# Side chains for a ParB minibinder

Our target is the chromosome partitioning protein ParB from Alphaproteobacteria.

Target sequence: MRIIDVPLNKIYVPTGKRKTLEPDKVETLAEDILENGLQVPIYVRLGKDRYVLVDGLHRVEAMKMLGEDMIEAKVVQAQKH

Starting binder: SRRVTRRLFRRVIKRAVRAGNYRKVREVLRRARRLLGPEVLRRLEAYLEAVRRGDEGGEAAFEAIDESEED

This is the structural model for those sequences.
């Protein structure tokens, strides 16, 4: 899988996944990212005109909190096996 | 929000200053230039300059600033 920079405003978060957001964890993670950098890329899949978030909701929100425009992501392909 | 972001930057910088890791402080400030307002950035830079010239007074002053920002 390739790691690419993805614009945060091009990432769609599925409705059910957004319910798992924990604000305190976002803040803690944002602080860790600021100090140590983003250690693990998020996972997205390709949509029609955007990316669809597969994993990494708190990392996405933490990067938004830090005012970043882009985030490192691995693009997963359509399921093959 | 900007308030939360400013608080996070101050905490990370304060931690790095206490550890004597001034390379980390510069790195964080470079990232923060895009995100913090010029007034906050100027205060932080002036504080850090005082720390570099003084031994312990700058670190204590930095902690006092953090306490006054409680709200």
């Amino acid at each position: 899988m390739r790691i690419i920079d993805v614009p945060l405003n091009k990432i769609y978060v599925p409705t059910g996944k957004r319910k798992t957001l924990e604000p305190d964890k976002v803040e803690t993670l944002a602080e860790d990212i600021l100090e140590n950098g983003l250690q693990v890329p998020i996972y997205v899949r390709l949509g029609k005109d955007r990316y669809v978030l597969v994993d990494g909701l708190h990392r996405v929100e933490a990067m938004k909190m830090l005012g970043e425009d882009m985030i490192e992501a691995k693009v997963v392909q359509a399921q093959k096996h | 929000s900007r308030r939360v972001t400013r608080r996070l930057f101050r905490r990370v910088i304060k931690r790095a200053v206490r550890a004597g890791n001034y390379r980390k402080v510069r790195e964080v400030l470079r990232r923060a230039r895009r995100l913090l307002g010029p007034e906050v950035l100027r205060r932080l830079e002036a504080y850090l300059e005082a720390v570099r010239r003084g031994d312990e007074g700058g670190e204590a002053a930095f902690e006092a600033i953090d306490e006054s920002e409680e709200d």

Every structure and outcome here is computed rather than measured.

## 1. V4A/R15G

We begin in the binder's first helix, trimming two side chains with V4A/R15G. The starting design, our incumbent, has no reliable placement on ParB, so we cannot say what either residue touches. This candidate is a poorer predicted binder. It too is unplaced, and glycine may loosen the helix.

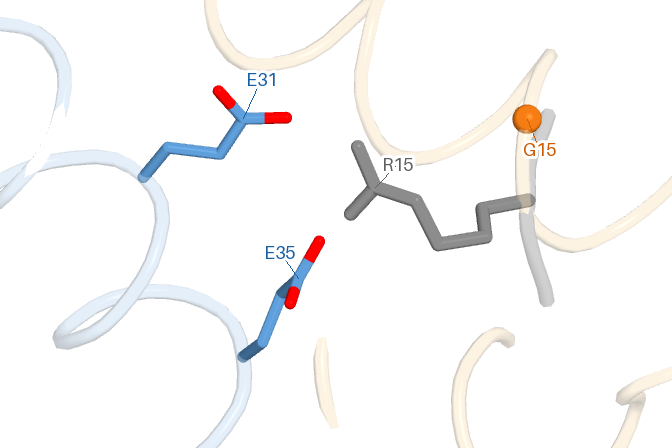
R15G near target E31 and E35, with the old side chain gray, the new one orange and target residues blue. Dashes in these pictures mark polar contacts in a single prediction; some don't hold up in repeat predictions, and the text doesn't count them.

## 2. R11Y/V12Y

Next, R11Y/V12Y puts two tyrosines side by side on that helix, replacing residues with no known partners. Predicted binding is reduced. The docking remains uncertain, and we cannot separate lost charge from added bulk.

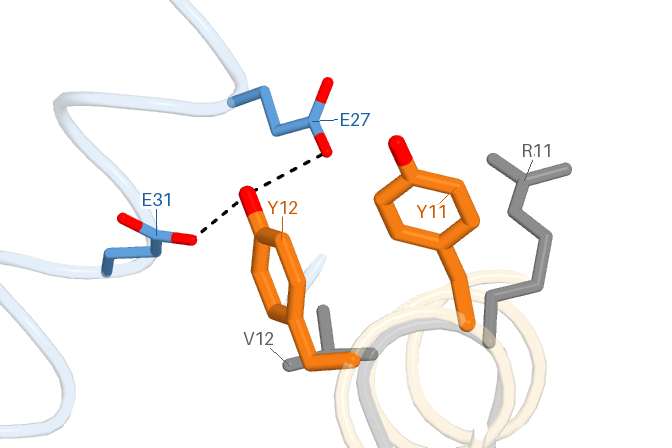
R11Y/V12Y near target E27 and E31, with the old binder laid onto the new pose.

## 3. R11F/L35I

R11F/L35I pairs an aromatic ring in the first helix with a leucine isomer in the second. Together, the swaps are expected to hurt. We have no trustworthy contacts, before or after, to tell us why.

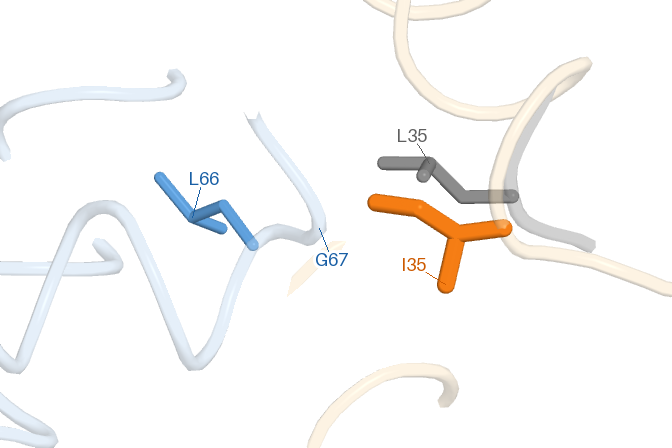
L35I near target L66 and G67.

## 4. V12L

What about a single extra carbon? V12L lengthens a hydrophobic side chain in the first helix. The result is a poorer predicted binder, with no settled pose to explain it.

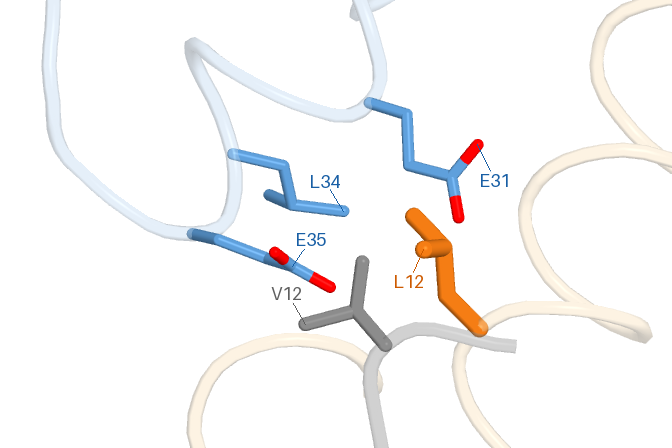
V12L near target E31, L34 and E35.

## 5. R31W

In the second helix, R31W trades a flexible, charged side chain for a broad aromatic one. Predicted binding is reduced. Losing the charge may matter, but neither structure docks clearly enough to show it.

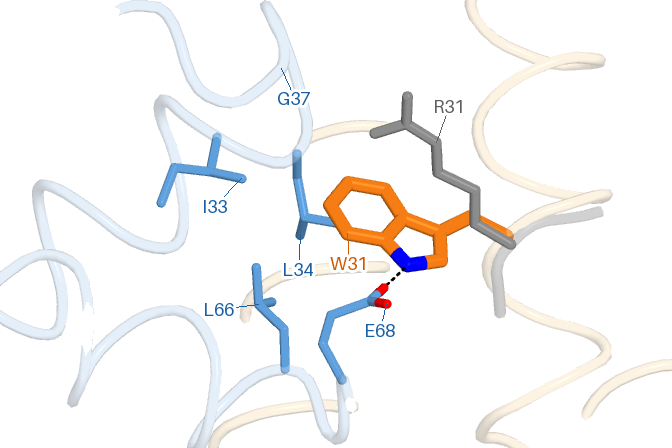
R31W among target I33, L34, G37, L66 and E68.

## 6. R15K/L35E

R15K/L35E keeps a positive charge in the first helix and adds an acid to the second. Predicted binding is essentially unchanged. The placement is still unresolved, so this says little about either site, and we keep the starting design.

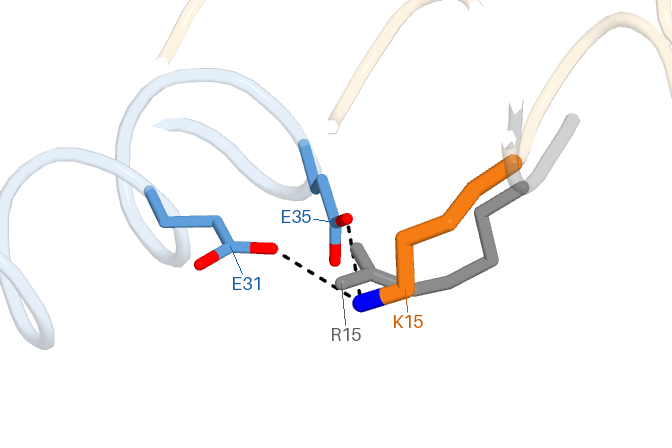
R15K near target E31 and E35.

## 7. I13A

Now I13A shrinks a first-helix isoleucine whose contacts are likewise unknown. This is a far better predicted binder, and it becomes the incumbent.

We now have a defined pose, yet notice that the alanine makes no lasting contact with ParB. The benefit is presumably indirect: alanine favors helices, and removing bulk may let the binder's helices settle together differently.

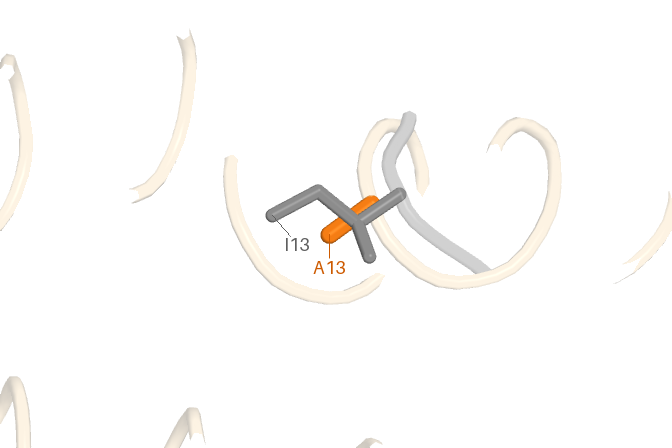
I13A, with no target residue close enough to be drawn.

## 8. F9N/E27K

F9N/E27K changes both helices. In the incumbent, binder F9 rests against target L34, while binder E27 just grazes that leucine. Predicted binding is sharply reduced, and the pose becomes uncertain again. A polar asparagine is probably a poor partner for leucine, although the charge reversal could also contribute.

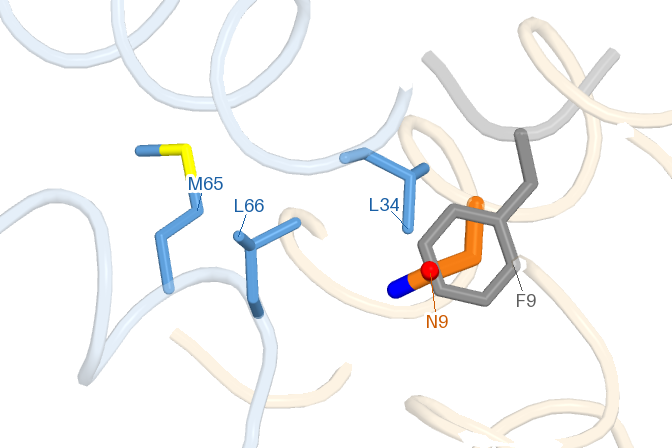
F9N near target L34, M65 and L66.

## 9. L8K/R11N

With L8K/R11N, we replace a first-helix leucine lying against target A30 and E31, and an arginine forming salt bridges to target E27 and E31. The pair is expected to hurt badly. No dependable pose survives, plausibly because nonpolar packing and charge pairing are disturbed together.

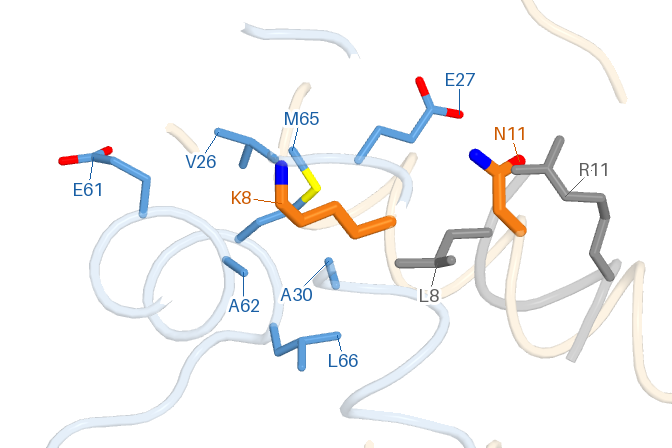
L8K/R11N laid onto the earlier design's pose, with target residues including E27, A30, M65 and L66.

## 10. F9Y

F9Y adds a hydroxyl to the ring that meets target L34. Predicted binding holds about level, and the incumbent stays.

The tyrosine contacts target L34 and L66 and hydrogen-bonds to the latter's backbone. Elsewhere, binder R34 trades a hydrogen bond for a salt bridge to target E68, and binder V12 and V28 lose their packing. Gains and losses seem to cancel.

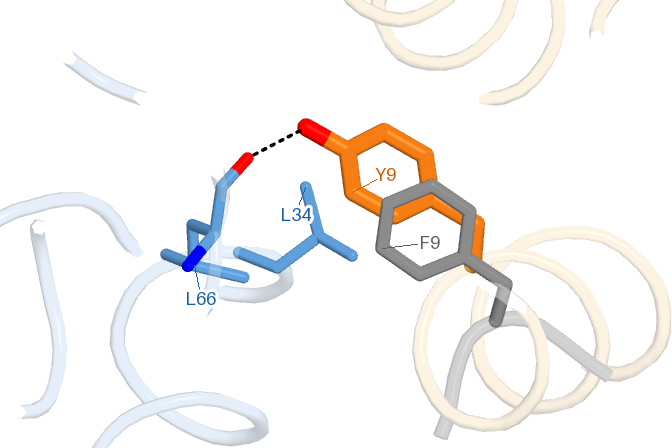
F9Y beside target L34 and L66.

## 11. R31K

R31K shortens a second-helix arginine that leans on target L34 and pairs with E68 in a target loop. Predicted binding is improved, making I13A/R31K the incumbent.

The lysine keeps the salt bridge but gives up the leucine contact, and binder V12 leaves target E31. Perhaps the slimmer cation fits more easily; the contacts alone don't explain the gain.

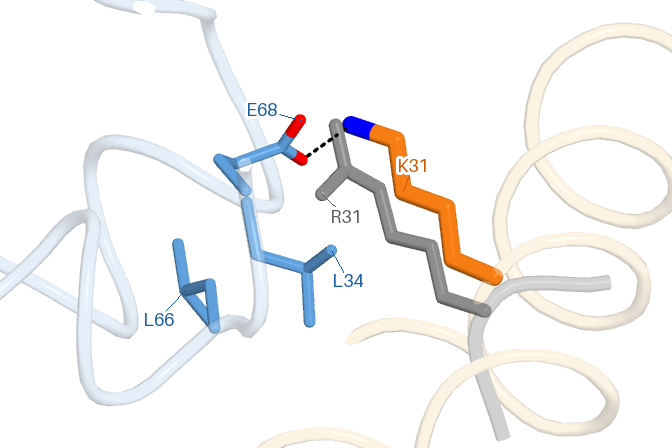
R31K near target L34, L66 and E68.

## 12. V4H

Early in the first helix, V4H replaces a valine nestled against target E27. This candidate is a much poorer predicted binder. Histidine finds no steady partner, and binder K31 loses its bridge to target E68, suggesting that the ring shifts the wider interface.

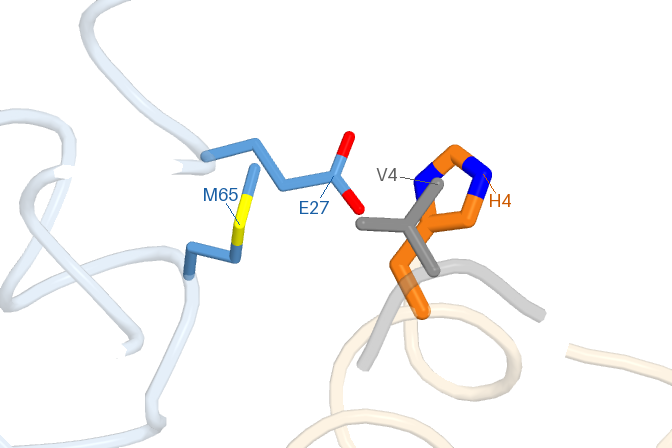
V4H near target E27 and M65.

## 13. R34S/L35Y

R34S/L35Y alters neighbors in the second helix: binder R34 bridges to target E68, and binder L35 sits against target L66 and G67. Predicted binding is greatly reduced. Serine holds no contact, and tyrosine only brushes target M65. Either the lost bridge or the lost packing could be responsible.

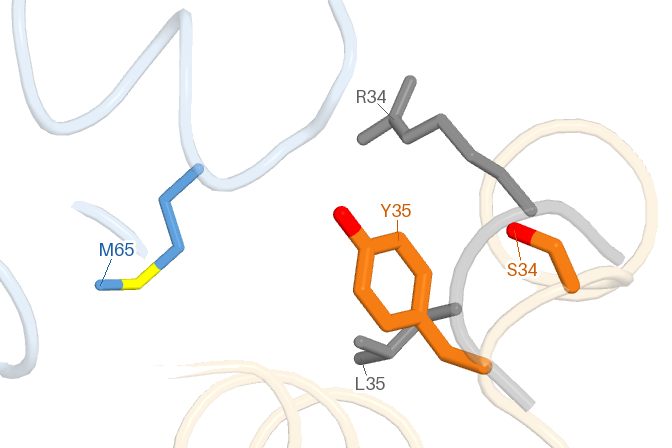
R34S/L35Y near target M65, with the old binder laid onto the new pose.

## 14. R11L

R11L puts a hydrophobe where the incumbent's arginine pairs with target E31. The swap is expected to hurt considerably. Leucine makes no stable target contact, and since it is the only change, we can reasonably infer that this acidic stretch of target helix prefers a positive partner.

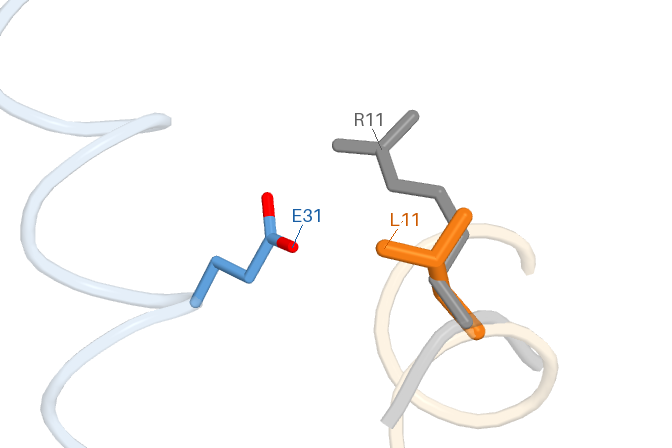
R11L near target E31.

## 15. L35F

L35F stays hydrophobic, substituting a ring for the leucine against target L66 and G67. We get a far poorer predicted binder. Phenylalanine merely skims both residues, although binder T5 gains a hydrogen bond to the backbone of target M65. In this pose, shape appears to matter beyond hydrophobicity.

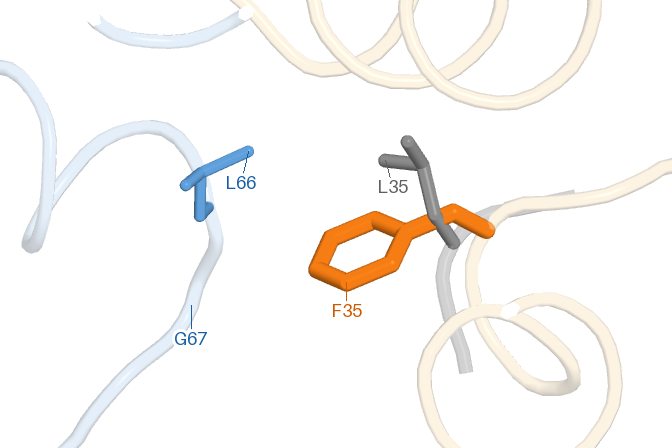
L35F near target L66 and G67, with the old binder superimposed on the new pose.

## 16. L35Y

L35Y replaces the same leucine, this time leaving binder R34 intact. Predicted binding is strongly reduced. Tyrosine makes only glancing contact with target G67, so the ring probably fits poorly where the target helix becomes a loop. A large loss therefore doesn't require R34S.

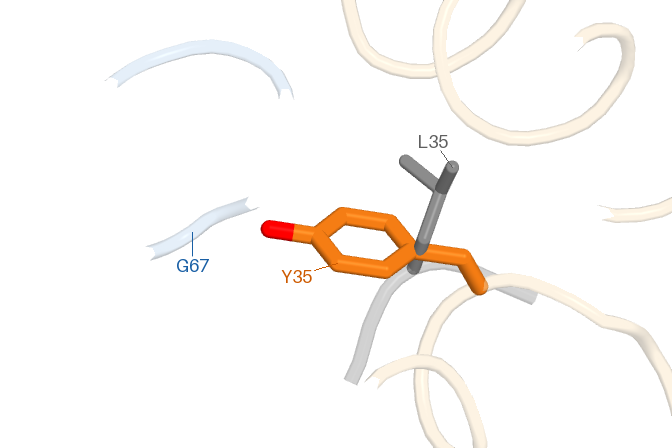
L35Y near target G67, with the old binder superimposed on the new pose.

## 17. F9V/R15K

Back in the first helix, F9V/R15K shrinks the ring on target L34 and the arginine that bridges target E31 and E35. These swaps are expected to hurt substantially.

Valine still reaches target L34, as binder K31 now does, but the new lysine pairs only with target E35. Thinner hydrophobic cover, the missing bridge, or both may account for the drop.

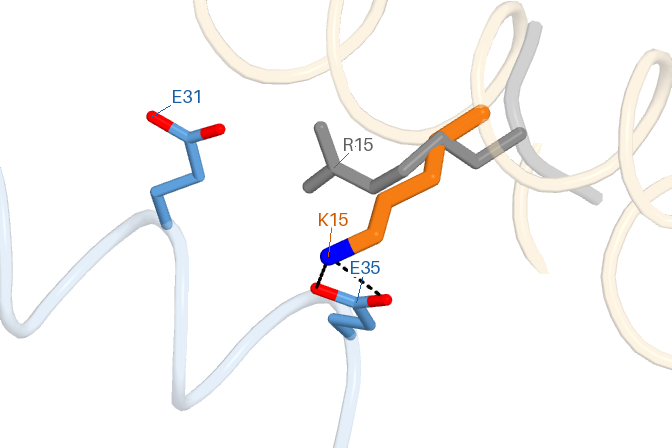
R15K beside target E31 and E35.

## 18. L8V/A16L

L8V/A16L redistributes bulk along the first helix. Binder L8 lies against target A30 and E31, while binder A16 has no regular partner. The candidate is a better predicted binder, and both swaps join the incumbent.

Valine preserves the old contacts, and the new leucine reaches target E35. Binder R11 and V12 also settle onto target E31, though binder K24 loses its hydrogen bonds to the target backbone. The helix may seat more snugly, but we can't credit either swap alone.

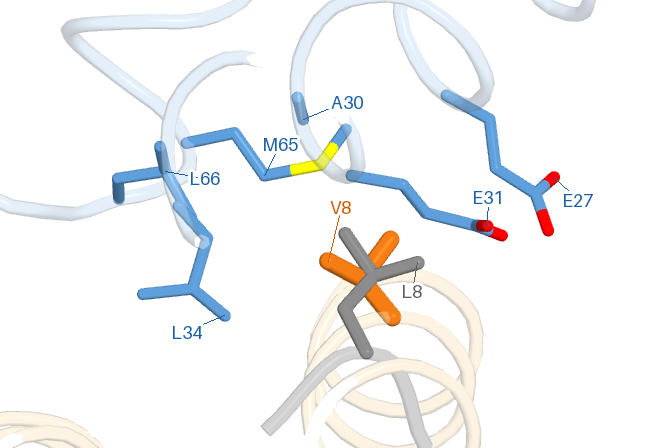
L8V among target residues including A30, E31 and L34.

## 19. R11K

R11K keeps the charge of an arginine that now bridges target E27 and E31 and also rests against the latter. Predicted binding is about the same, so arginine stays. Lysine retains the packing and the bridge at target E31, which suggests that the bridge it loses is dispensable here.

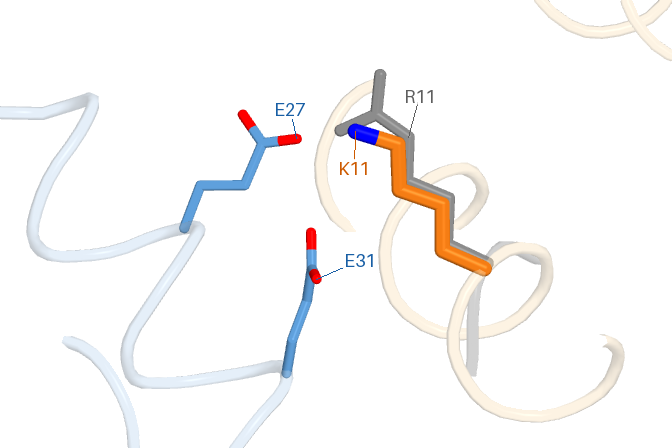
R11K near target E27 and E31.

## What ParB wants from a binder

Our best design overall is L8V/I13A/A16L/R31K, a far better predicted binder than the start, with a confidently modelled interface.

Its sequence: SRRVTRRVFRRVAKRLVRAGNYRKVREVLRKARRLLGPEVLRRLEAYLEAVRRGDEGGEAAFEAIDESEED

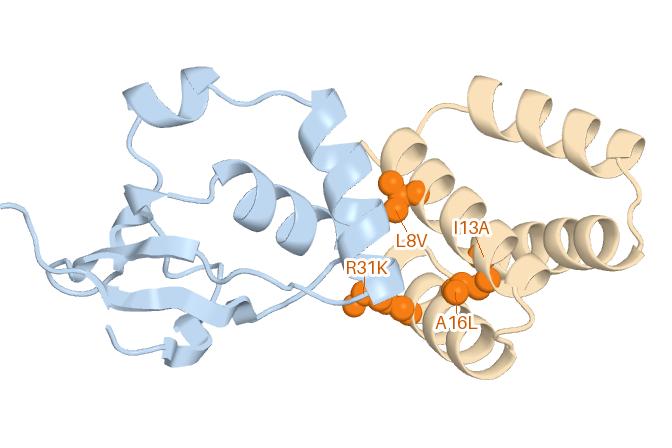
The whole final complex, with the target pale blue, the binder pale orange and side chains that differ from the start as orange spheres.

So what do the predictions favor? First, positive charges facing the target's glutamates. Binder R7, R11 and R15 run alongside target E27, E31 and E35, while binder K31 meets target E68. Lysine does about as well as arginine at binder position 11, and better at 31.

Second, they favor well-fitted nonpolar side chains. Binder F9, V12 and V28 gather around target L34, with tyrosine also tolerated at position 9. Binder V4, V8 and L16 line the acidic target helix, and binder L35 covers target L66 and G67. Away from the contacts, binder position 13 does far better with alanine than isoleucine.

Finally, once the binder is docked, the predictions argue against removing its charge at position 11, putting histidine at 4 or placing an aromatic ring at 35. More tentatively, because these swaps come in pairs, they discourage lysine at 8 and giving up the ring at 9.